The target is a DWNN domain-containing protein from Bilateria.

Target sequence, whose residues appear without a prefix: MSCVHYKFSSKLNYDTVTFDGLHISLCDLKRQIMAREKLKAADCDLQITNAQTKEEYTDDNALIPKNSSVIVRRIPIGGVKATSKTYVIVQFCISC

Starting antibody Fv, with heavy (H:) and light (L:) chains each numbered sequentially: VH: EVQLVESGGGLVQPGGSLRLSCAASGFTYSNYRDNWVRQAPGKGLEWVGFIENSTFISTTEYSTSVKGRFTISRDNSKNTLYLQMNSLRAEDTAVYYCARNIDEDHRQFWGQGTLVTVSS VL: DIQMTQSPSSLSASVGDRVTITCRASSSVEDVHWYQQKPGKAPKLLIYDTSNLQSGVPSRFSGSGSGTDYTLTISSLQPEDFATYYCQQWDIDKLTFGQGTKLEIK

The two are predicted to dock like this:
Amino acid sequence: MSCVHYKFSSKLNYDTVTFDGLHISLCDLKRQIMAREKLKAADCDLQITNAQTKEEYTDDNALIPKNSSVIVRRIPIGGVKATSKTYVIVQFCISC
Amino acid sequence: EVQLVESGGGLVQPGGSLRLSCAASGFTYSNYRDNWVRQAPGKGLEWVGFIENSTFISTTEYSTSVKGRFTISRDNSKNTLYLQMNSLRAEDTAVYYCARNIDEDHRQFWGQGTLVTVSS
Amino acid sequence: DIQMTQSPSSLSASVGDRVTITCRASSSVEDVHWYQQKPGKAPKLLIYDTSNLQSGVPSRFSGSGSGTDYTLTISSLQPEDFATYYCQQWDIDKLTFGQGTKLEIK
């Protein structure tokens, strides 16, 4: 079992996502974090940053090596209350 | 009793250097973030930087106003946080606080502050 | 870096008044924290994660907001509440304070 460690930027403690293989895709990492944190793709997206390099992962197909530590930031969908659906954004996060 | 005590402030000329210390006592937590926050006379709070240790990684970050000039370090054997300030400028004149964030409940502890004056 | 802008910059109010202070972020943030500072003292955390009262903070203090707009409310102002108030955010690994709101007795 391989793992990636994550925390939200305002927290001090890391939590862990586990997976098989040497890498996890950004899309799968986001999906697993949302599931563990009980966040809904309709309400937010996640910004994922490498904790060591401070560089943001922006490609949903980017591969994140096992044992990486990342900082997670929630991004409200569209910066607006979810009274209107943004199907492309929501489907993009879900369809990974 | 949990306590943070800053020391090392004083008068220094522009271009000079100074090292501030923050002695911590009464803490039993393994994960924490130690911040330096400054306040110029009559002005608001400005974050200077932090050093954070967790089980997996230790990181530092600095505000853009001090990056490259200031260095935050920690001596765990002395339970002491340091701020090394180089290339000091008049705008660095402030009371410097250390503050420690610990995990649960976002509990936060502040020192009393130490004054740094940068003047000719 | 995210800029935090507080309104108003200063405010005069009477004991018993309801007071609202606002904080606007230049881009969306996860949460905002609120601090109280009295002259000659270190700041004191009042509210963390937008709406959670720190231990020992009276229930007349409350916080709310999301995205870019956040508020601190004091429901019935007391003499000990005259102070300067700061909002703060943690974005990724950076912390930013608002410029402060000075609350004075009328």

All structures and binding effects described here are computed, and none has been measured.

## Mutant 1

What happens when L:E30Q removes a negative charge from CDR-L1 of the starting design?

Prediction: Expected binding is about the same. L:E30 rests against target R73 and R74, making a salt bridge and a backbone hydrogen bond with R74. Glutamine only grazes these arginines, and H:D103 loses its hydrogen bond to target N13, so these bonds appear dispensable. The starting design remains the current lead.

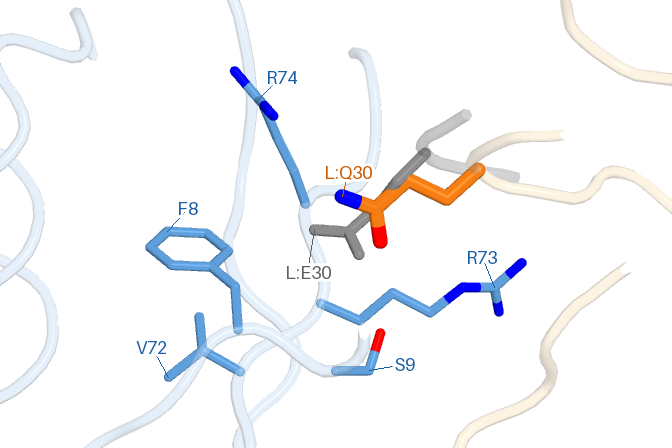
L:E30Q near target R73 and R74, with the old side chain gray, the new one orange and target residues blue. Dashes in these pictures mark polar contacts in a single prediction; the text counts only contacts that most of the models share.

## Mutant 2

Does the same kind of swap matter in CDR-L3, with L:D91Q?

Prediction: The mutant is expected to bind about as well as the current lead, and is not kept. L:D91 forms a salt bridge with target R73. Neutral glutamine cannot do that, but its placement is too uncertain to show whether anything compensates.

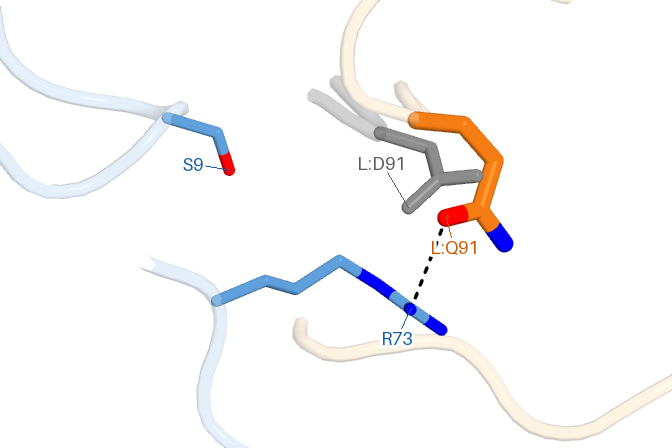
L:D91Q beside target S9 and R73.

## Mutant 3

How does the antibody fare with H:N31S in CDR-H1 and H:T59F in CDR-H2?

Prediction: It is expected to be a weaker binder, so both mutations are dropped. H:N31 hydrogen-bonds to target N13, while H:T59 brushes target A51 and K54. Serine may be too short or phenylalanine too bulky, but neither is placed reliably and their effects cannot be separated.

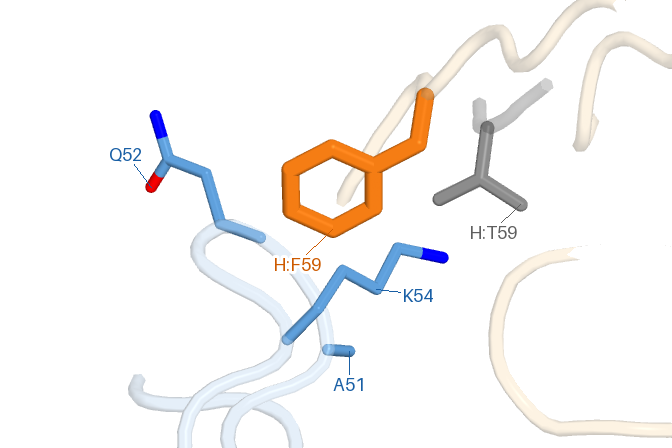
H:T59F with target A51, Q52 and K54.

## Mutant 4

What does an aromatic ring do in CDR-L3, with L:D91Y?

Prediction: A weaker binder is expected, and the current lead stands. Tyrosine gives up the aspartate's salt bridge to target R73, and its own position is uncertain. Since glutamine is tolerated here, the ring's size or shape is a likelier problem than the missing charge.

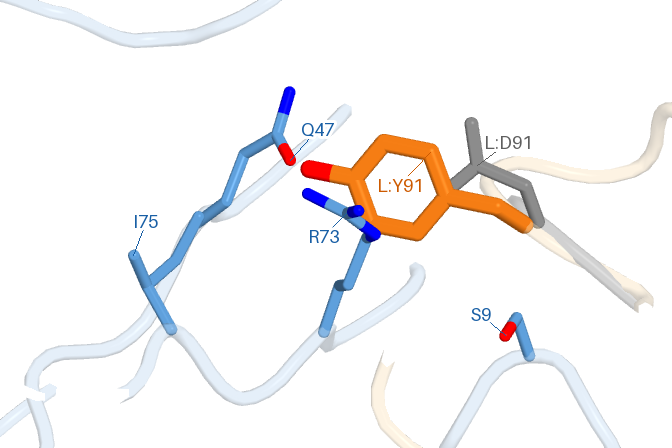
L:D91Y laid onto the earlier design's pose, near target Q47, R73 and I75.

## Mutant 5

What comes of pairing H:T59V in CDR-H2 with L:D93Y in CDR-L3?

Prediction: This mutant is expected to be a stronger binder and becomes the current lead. Valine, like threonine, only skims target A51 and K54. L:D93 has no lasting contact, whereas tyrosine lies against target K54 and hydrogen-bonds to the backbone of N50 and A51. A ring suits lysine's hydrocarbon stem and a hydroxyl suits exposed backbone, though neither mutation is tested alone.

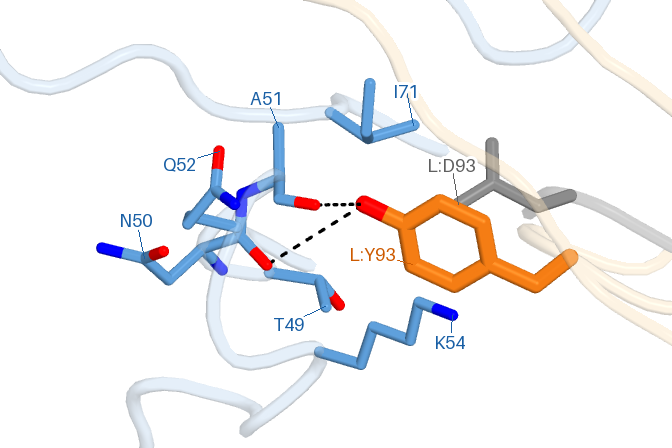
L:D93Y with target N50, A51 and K54.

## Mutant 6

Does a larger ring in CDR-H1, H:Y32W, make a difference?

Prediction: No real change in binding is expected, and the mutation is left behind. Tyrosine and tryptophan both make only glancing contact with target L12, so the extra surface seems to go unused.

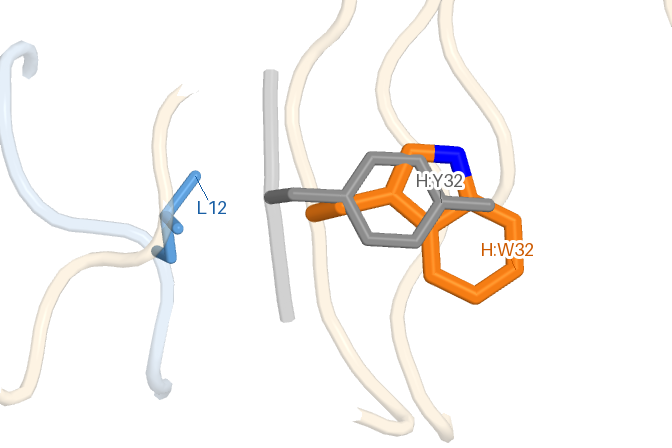
H:Y32W near target L12.

## Mutant 7

What if CDR-L1 takes a hydrophobic side chain through L:E30L?

Prediction: The result is expected to be a weaker binder and is discarded. In the current lead, glutamate hydrogen-bonds to target S9 as well as engaging R73 and R74. Leucine's side chain can make no polar bonds, but glutamine's tolerance argues against charge loss alone as the cause. With leucine's placement unresolved, the reason stays open.

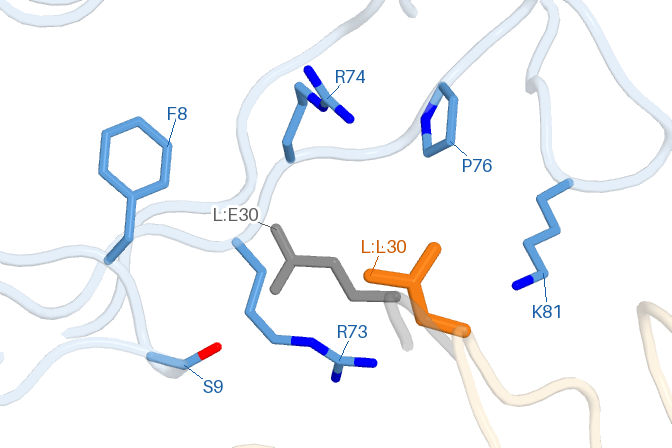
L:E30L among target S9, R73 and R74.

## Mutant 8

How do H:N31T in CDR-H1 and H:V59K in CDR-H2 work together?

Prediction: Together they are expected to make a weaker binder, and neither is kept. Threonine trades the hydrogen bond to target N13 for contact with L12. Lysine stays at the fringe of target A51 and K54, where like charges could repel. H:T60 also loses its backbone hydrogen bond to K54, and H:E52 and H:I57 lose contact with target L12 and Y14, respectively. Either mutation could be responsible.

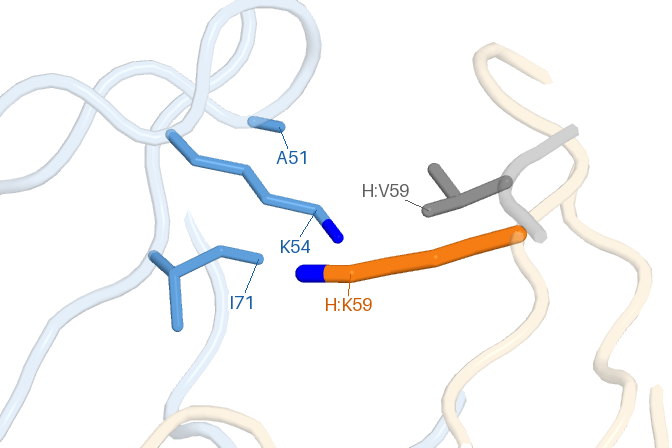
H:V59K near target A51 and K54.

## Mutant 9

What follows from H:S54Y in CDR-H2 combined with H:N101V in CDR-H3?

Prediction: Expect a weaker binder, which leaves the current lead in place. H:S54 sits against target Y14, and H:N101 lightly touches target L12. Neither replacement can be located with confidence, so the contacts do not explain the loss.

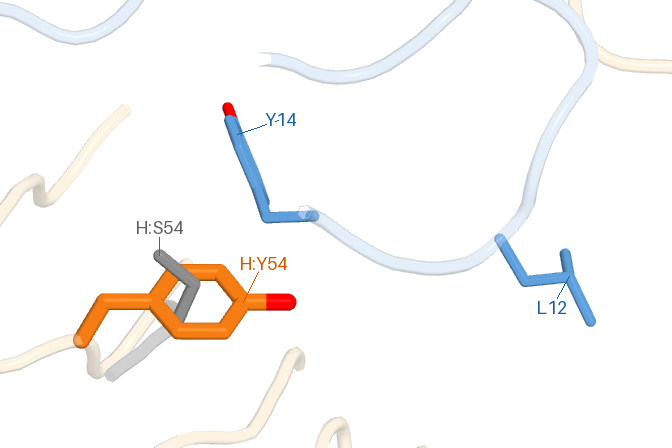
H:S54Y beside target L12 and Y14.

## Mutant 10

What is the effect of H:E104D in CDR-H3 together with L:S28Y in CDR-L1?

Prediction: A stronger binder is expected, and both mutations enter the current lead. H:E104 has no stable contact, but the shorter aspartate nestles against target K11 and N13 and hydrogen-bonds to the backbone of L12 and N13. L:Y28 keeps serine's backbone hydrogen bond to target R73, adds one to the backbone of R74, and spreads over R74, I75 and P76. Both the closer polar fit and the broad ring could contribute.

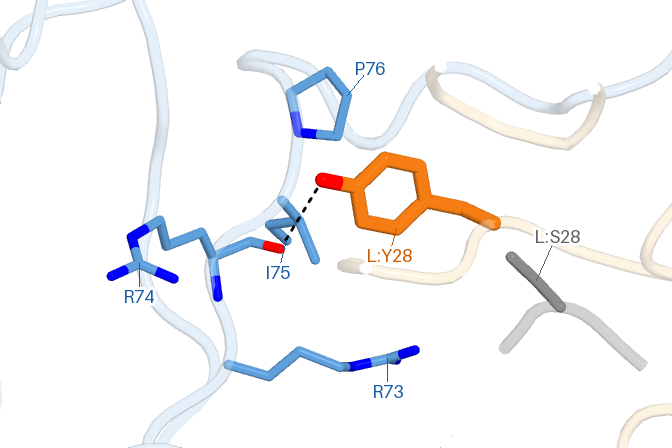
L:S28Y along target R73, R74, I75 and P76.

## Mutant 11

Does it matter if H:I57L moves a side-chain branch in CDR-H2?

Prediction: This mutant is expected to be a much weaker binder and is rejected. Isoleucine fits among target Y14, A51, Q52 and S69, but leucine retains only Q52. H:T55 and H:F56 find new contacts, while H:S54 loses target Y14 and H:N31 loses its bond to target N13. The two side chains are equally large and similarly hydrophobic, so shape appears decisive.

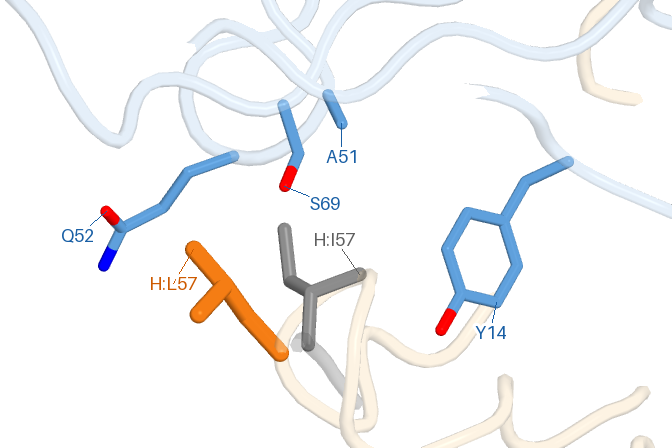
H:I57L among target Y14, A51, Q52 and S69.

## Mutant 12

How does the design respond to two aromatics, H:D104Y in CDR-H3 and L:I92F in CDR-L3?

Prediction: The pair is expected to give a weaker binder and is not adopted. Tyrosine loses aspartate's hold on the target K11–N13 loop. Phenylalanine keeps contact with target R73 but not with T49 and I71, which isoleucine also reaches. L:Y28 loses its bond to the target R74 backbone too. Either ring may fit poorly where a compact residue sits well.

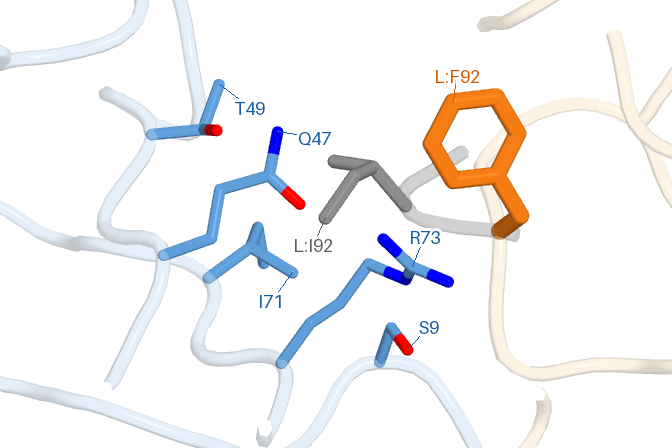
L:I92F near target T49, I71 and R73.

## Mutant 13

Where do H:I57T in CDR-H2 and L:E30P in CDR-L1 take the design?

Prediction: They are expected to yield a weaker binder, so the current lead stays. Threonine hydrogen-bonds to target Y14 and touches A51, but gives up Q52 and S69, and H:T60 and H:E61 lose target K54. Proline keeps contact with target R74 without the salt bridge, which L:D31 now supplies. Reduced packing at H:57 would echo the leucine result, although proline may share the blame.

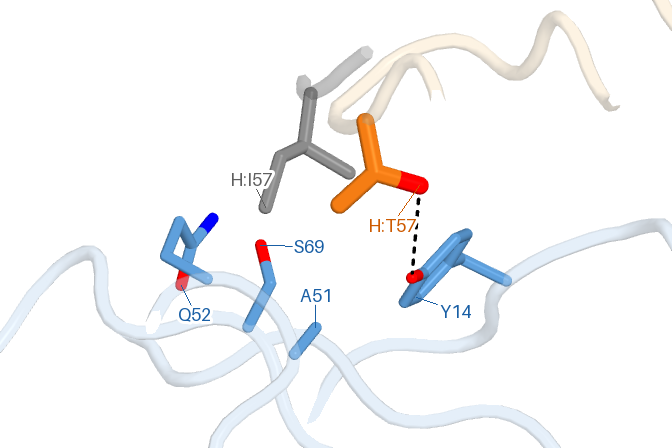
H:I57T with target Y14, A51, Q52 and S69.

## Mutant 14

What about a small branched residue in CDR-L1, L:E30V?

Prediction: Binding is expected to be essentially unchanged, and glutamate is retained. Valine leans on target R73 but loses the bonds to R74, while L:W90 loses contact with target S10. The salt bridge again looks optional. The contacts do not explain why valine is tolerated and leucine is not.

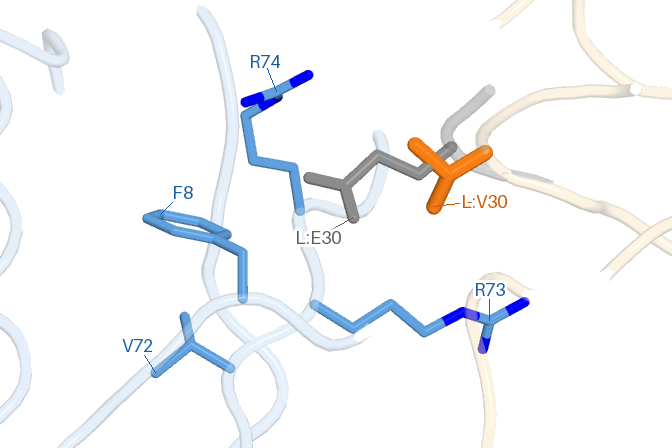
L:E30V beside target R73 and R74.

## Mutant 15

How does H:S54Y in CDR-H2 behave when its partner is H:Y32D in CDR-H1?

Prediction: The mutant is expected to be neither a stronger nor a weaker binder, and is set aside. Aspartate, like the tyrosine it replaces, hardly reaches target L12. H:Y54 extends serine's contact with target Y14 to L12 and hydrogen-bonds to the L12 backbone. However, H:I57 loses target Y14 and S69, and H:E61 loses target K54, so gains and losses may cancel.

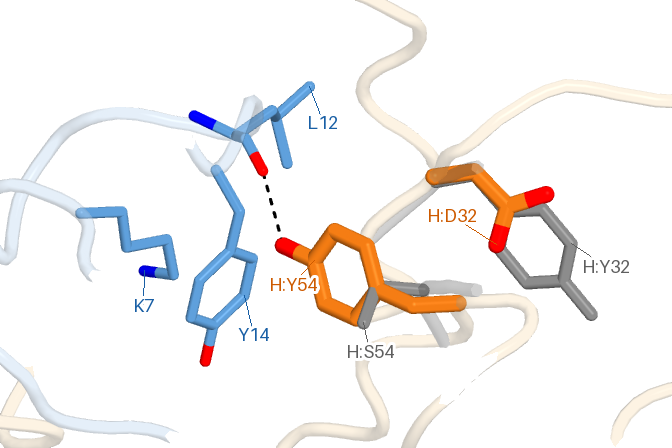
H:S54Y and H:Y32D with target K7, L12 and Y14.

## Mutant 16

What does adding a negative charge to CDR-H3 with H:Q108E do?

Prediction: It is expected to produce a stronger binder, which becomes the current lead. Neither residue makes steady contact with the target, and L:Y28 even loses its backbone hydrogen bond to target R73, so the contacts do not account for the gain. Long-range attraction to this lysine- and arginine-rich surface is one possibility.

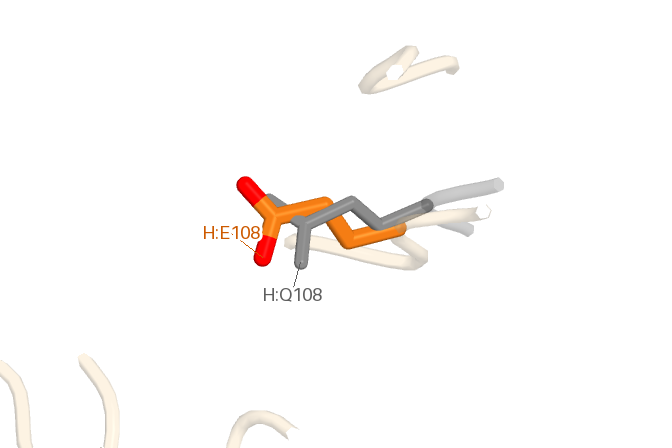
H:Q108E, with no target residue close enough to be drawn.

## Mutant 17

What happens when H:S54I puts a branched hydrophobic residue in CDR-H2?

Prediction: This is expected to be a stronger binder, and the mutation is kept. Isoleucine covers target L12 as well as Y14, where serine meets only Y14. H:S58 gains a backbone hydrogen bond to target Q52 and L:Y28 regains its bond to R73, although H:I57 loses S69 and H:D104 packs less against N13. Isoleucine probably buries this hydrophobic patch while, unlike tyrosine, leaving H:I57 against Y14.

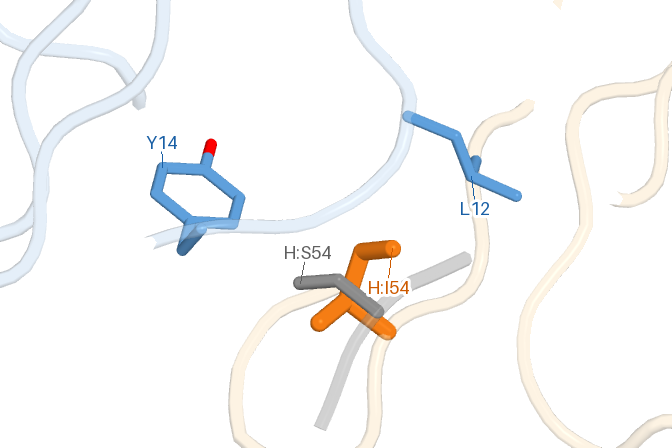
H:S54I against target L12 and Y14.

## What this target wants

The best design overall is mutant 17, carrying H:S54I, H:T59V, H:E104D, H:Q108E, L:S28Y and L:D93Y. It is expected to be a much stronger binder than the starting antibody, with moderate confidence in the modelled interface.

Final sequence: VH: EVQLVESGGGLVQPGGSLRLSCAASGFTYSNYRDNWVRQAPGKGLEWVGFIENITFISVTEYSTSVKGRFTISRDNSKNTLYLQMNSLRAEDTAVYYCARNIDDDHREFWGQGTLVTVSS VL: DIQMTQSPSSLSASVGDRVTITCRASSYVEDVHWYQQKPGKAPKLLIYDTSNLQSGVPSRFSGSGSGTDYTLTISSLQPEDFATYYCQQWDIYKLTFGQGTKLEIK

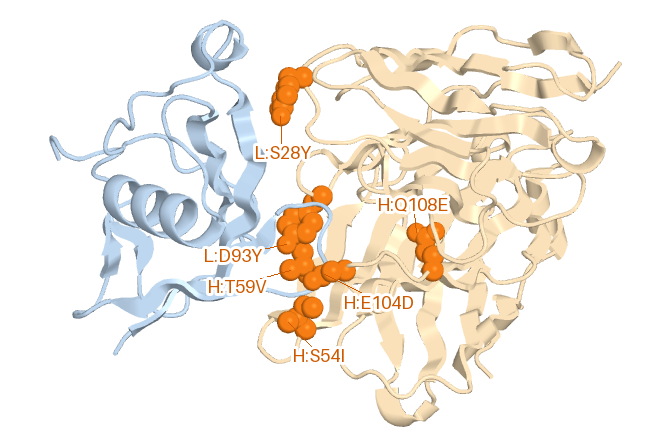
The final complex, with the target pale blue, the binder pale orange and side chains that differ from the start as orange spheres.

The predictions favor hydrophobic side chains of the right shape around target L12 and Y14: isoleucine at H:54 and especially H:57, beside the untested H:F56. Along the target K11–N13 loop, they favor compact polar residues, H:D104 and H:N31, while L:I92 covers target T49, I71 and R73. Tyrosines suit L:28, against target R73–P76, and L:93, against K54. The evidence for these last five positions comes from paired mutations.

Acidic residues complement the target's positive charges: H:E52 meets K7, L:D49 meets K11, L:E30 meets R74 and L:D91 meets R73. Neither of the last two salt bridges appears essential, while glutamate is favored at H:108 without any steady contact.

The predictions argue against leucine at H:57 or L:30 and tyrosine at L:91. Less certainly, they also discourage threonine at H:57, replacing H:N31, phenylalanine or lysine at H:59, and aromatic rings at H:104 or L:92.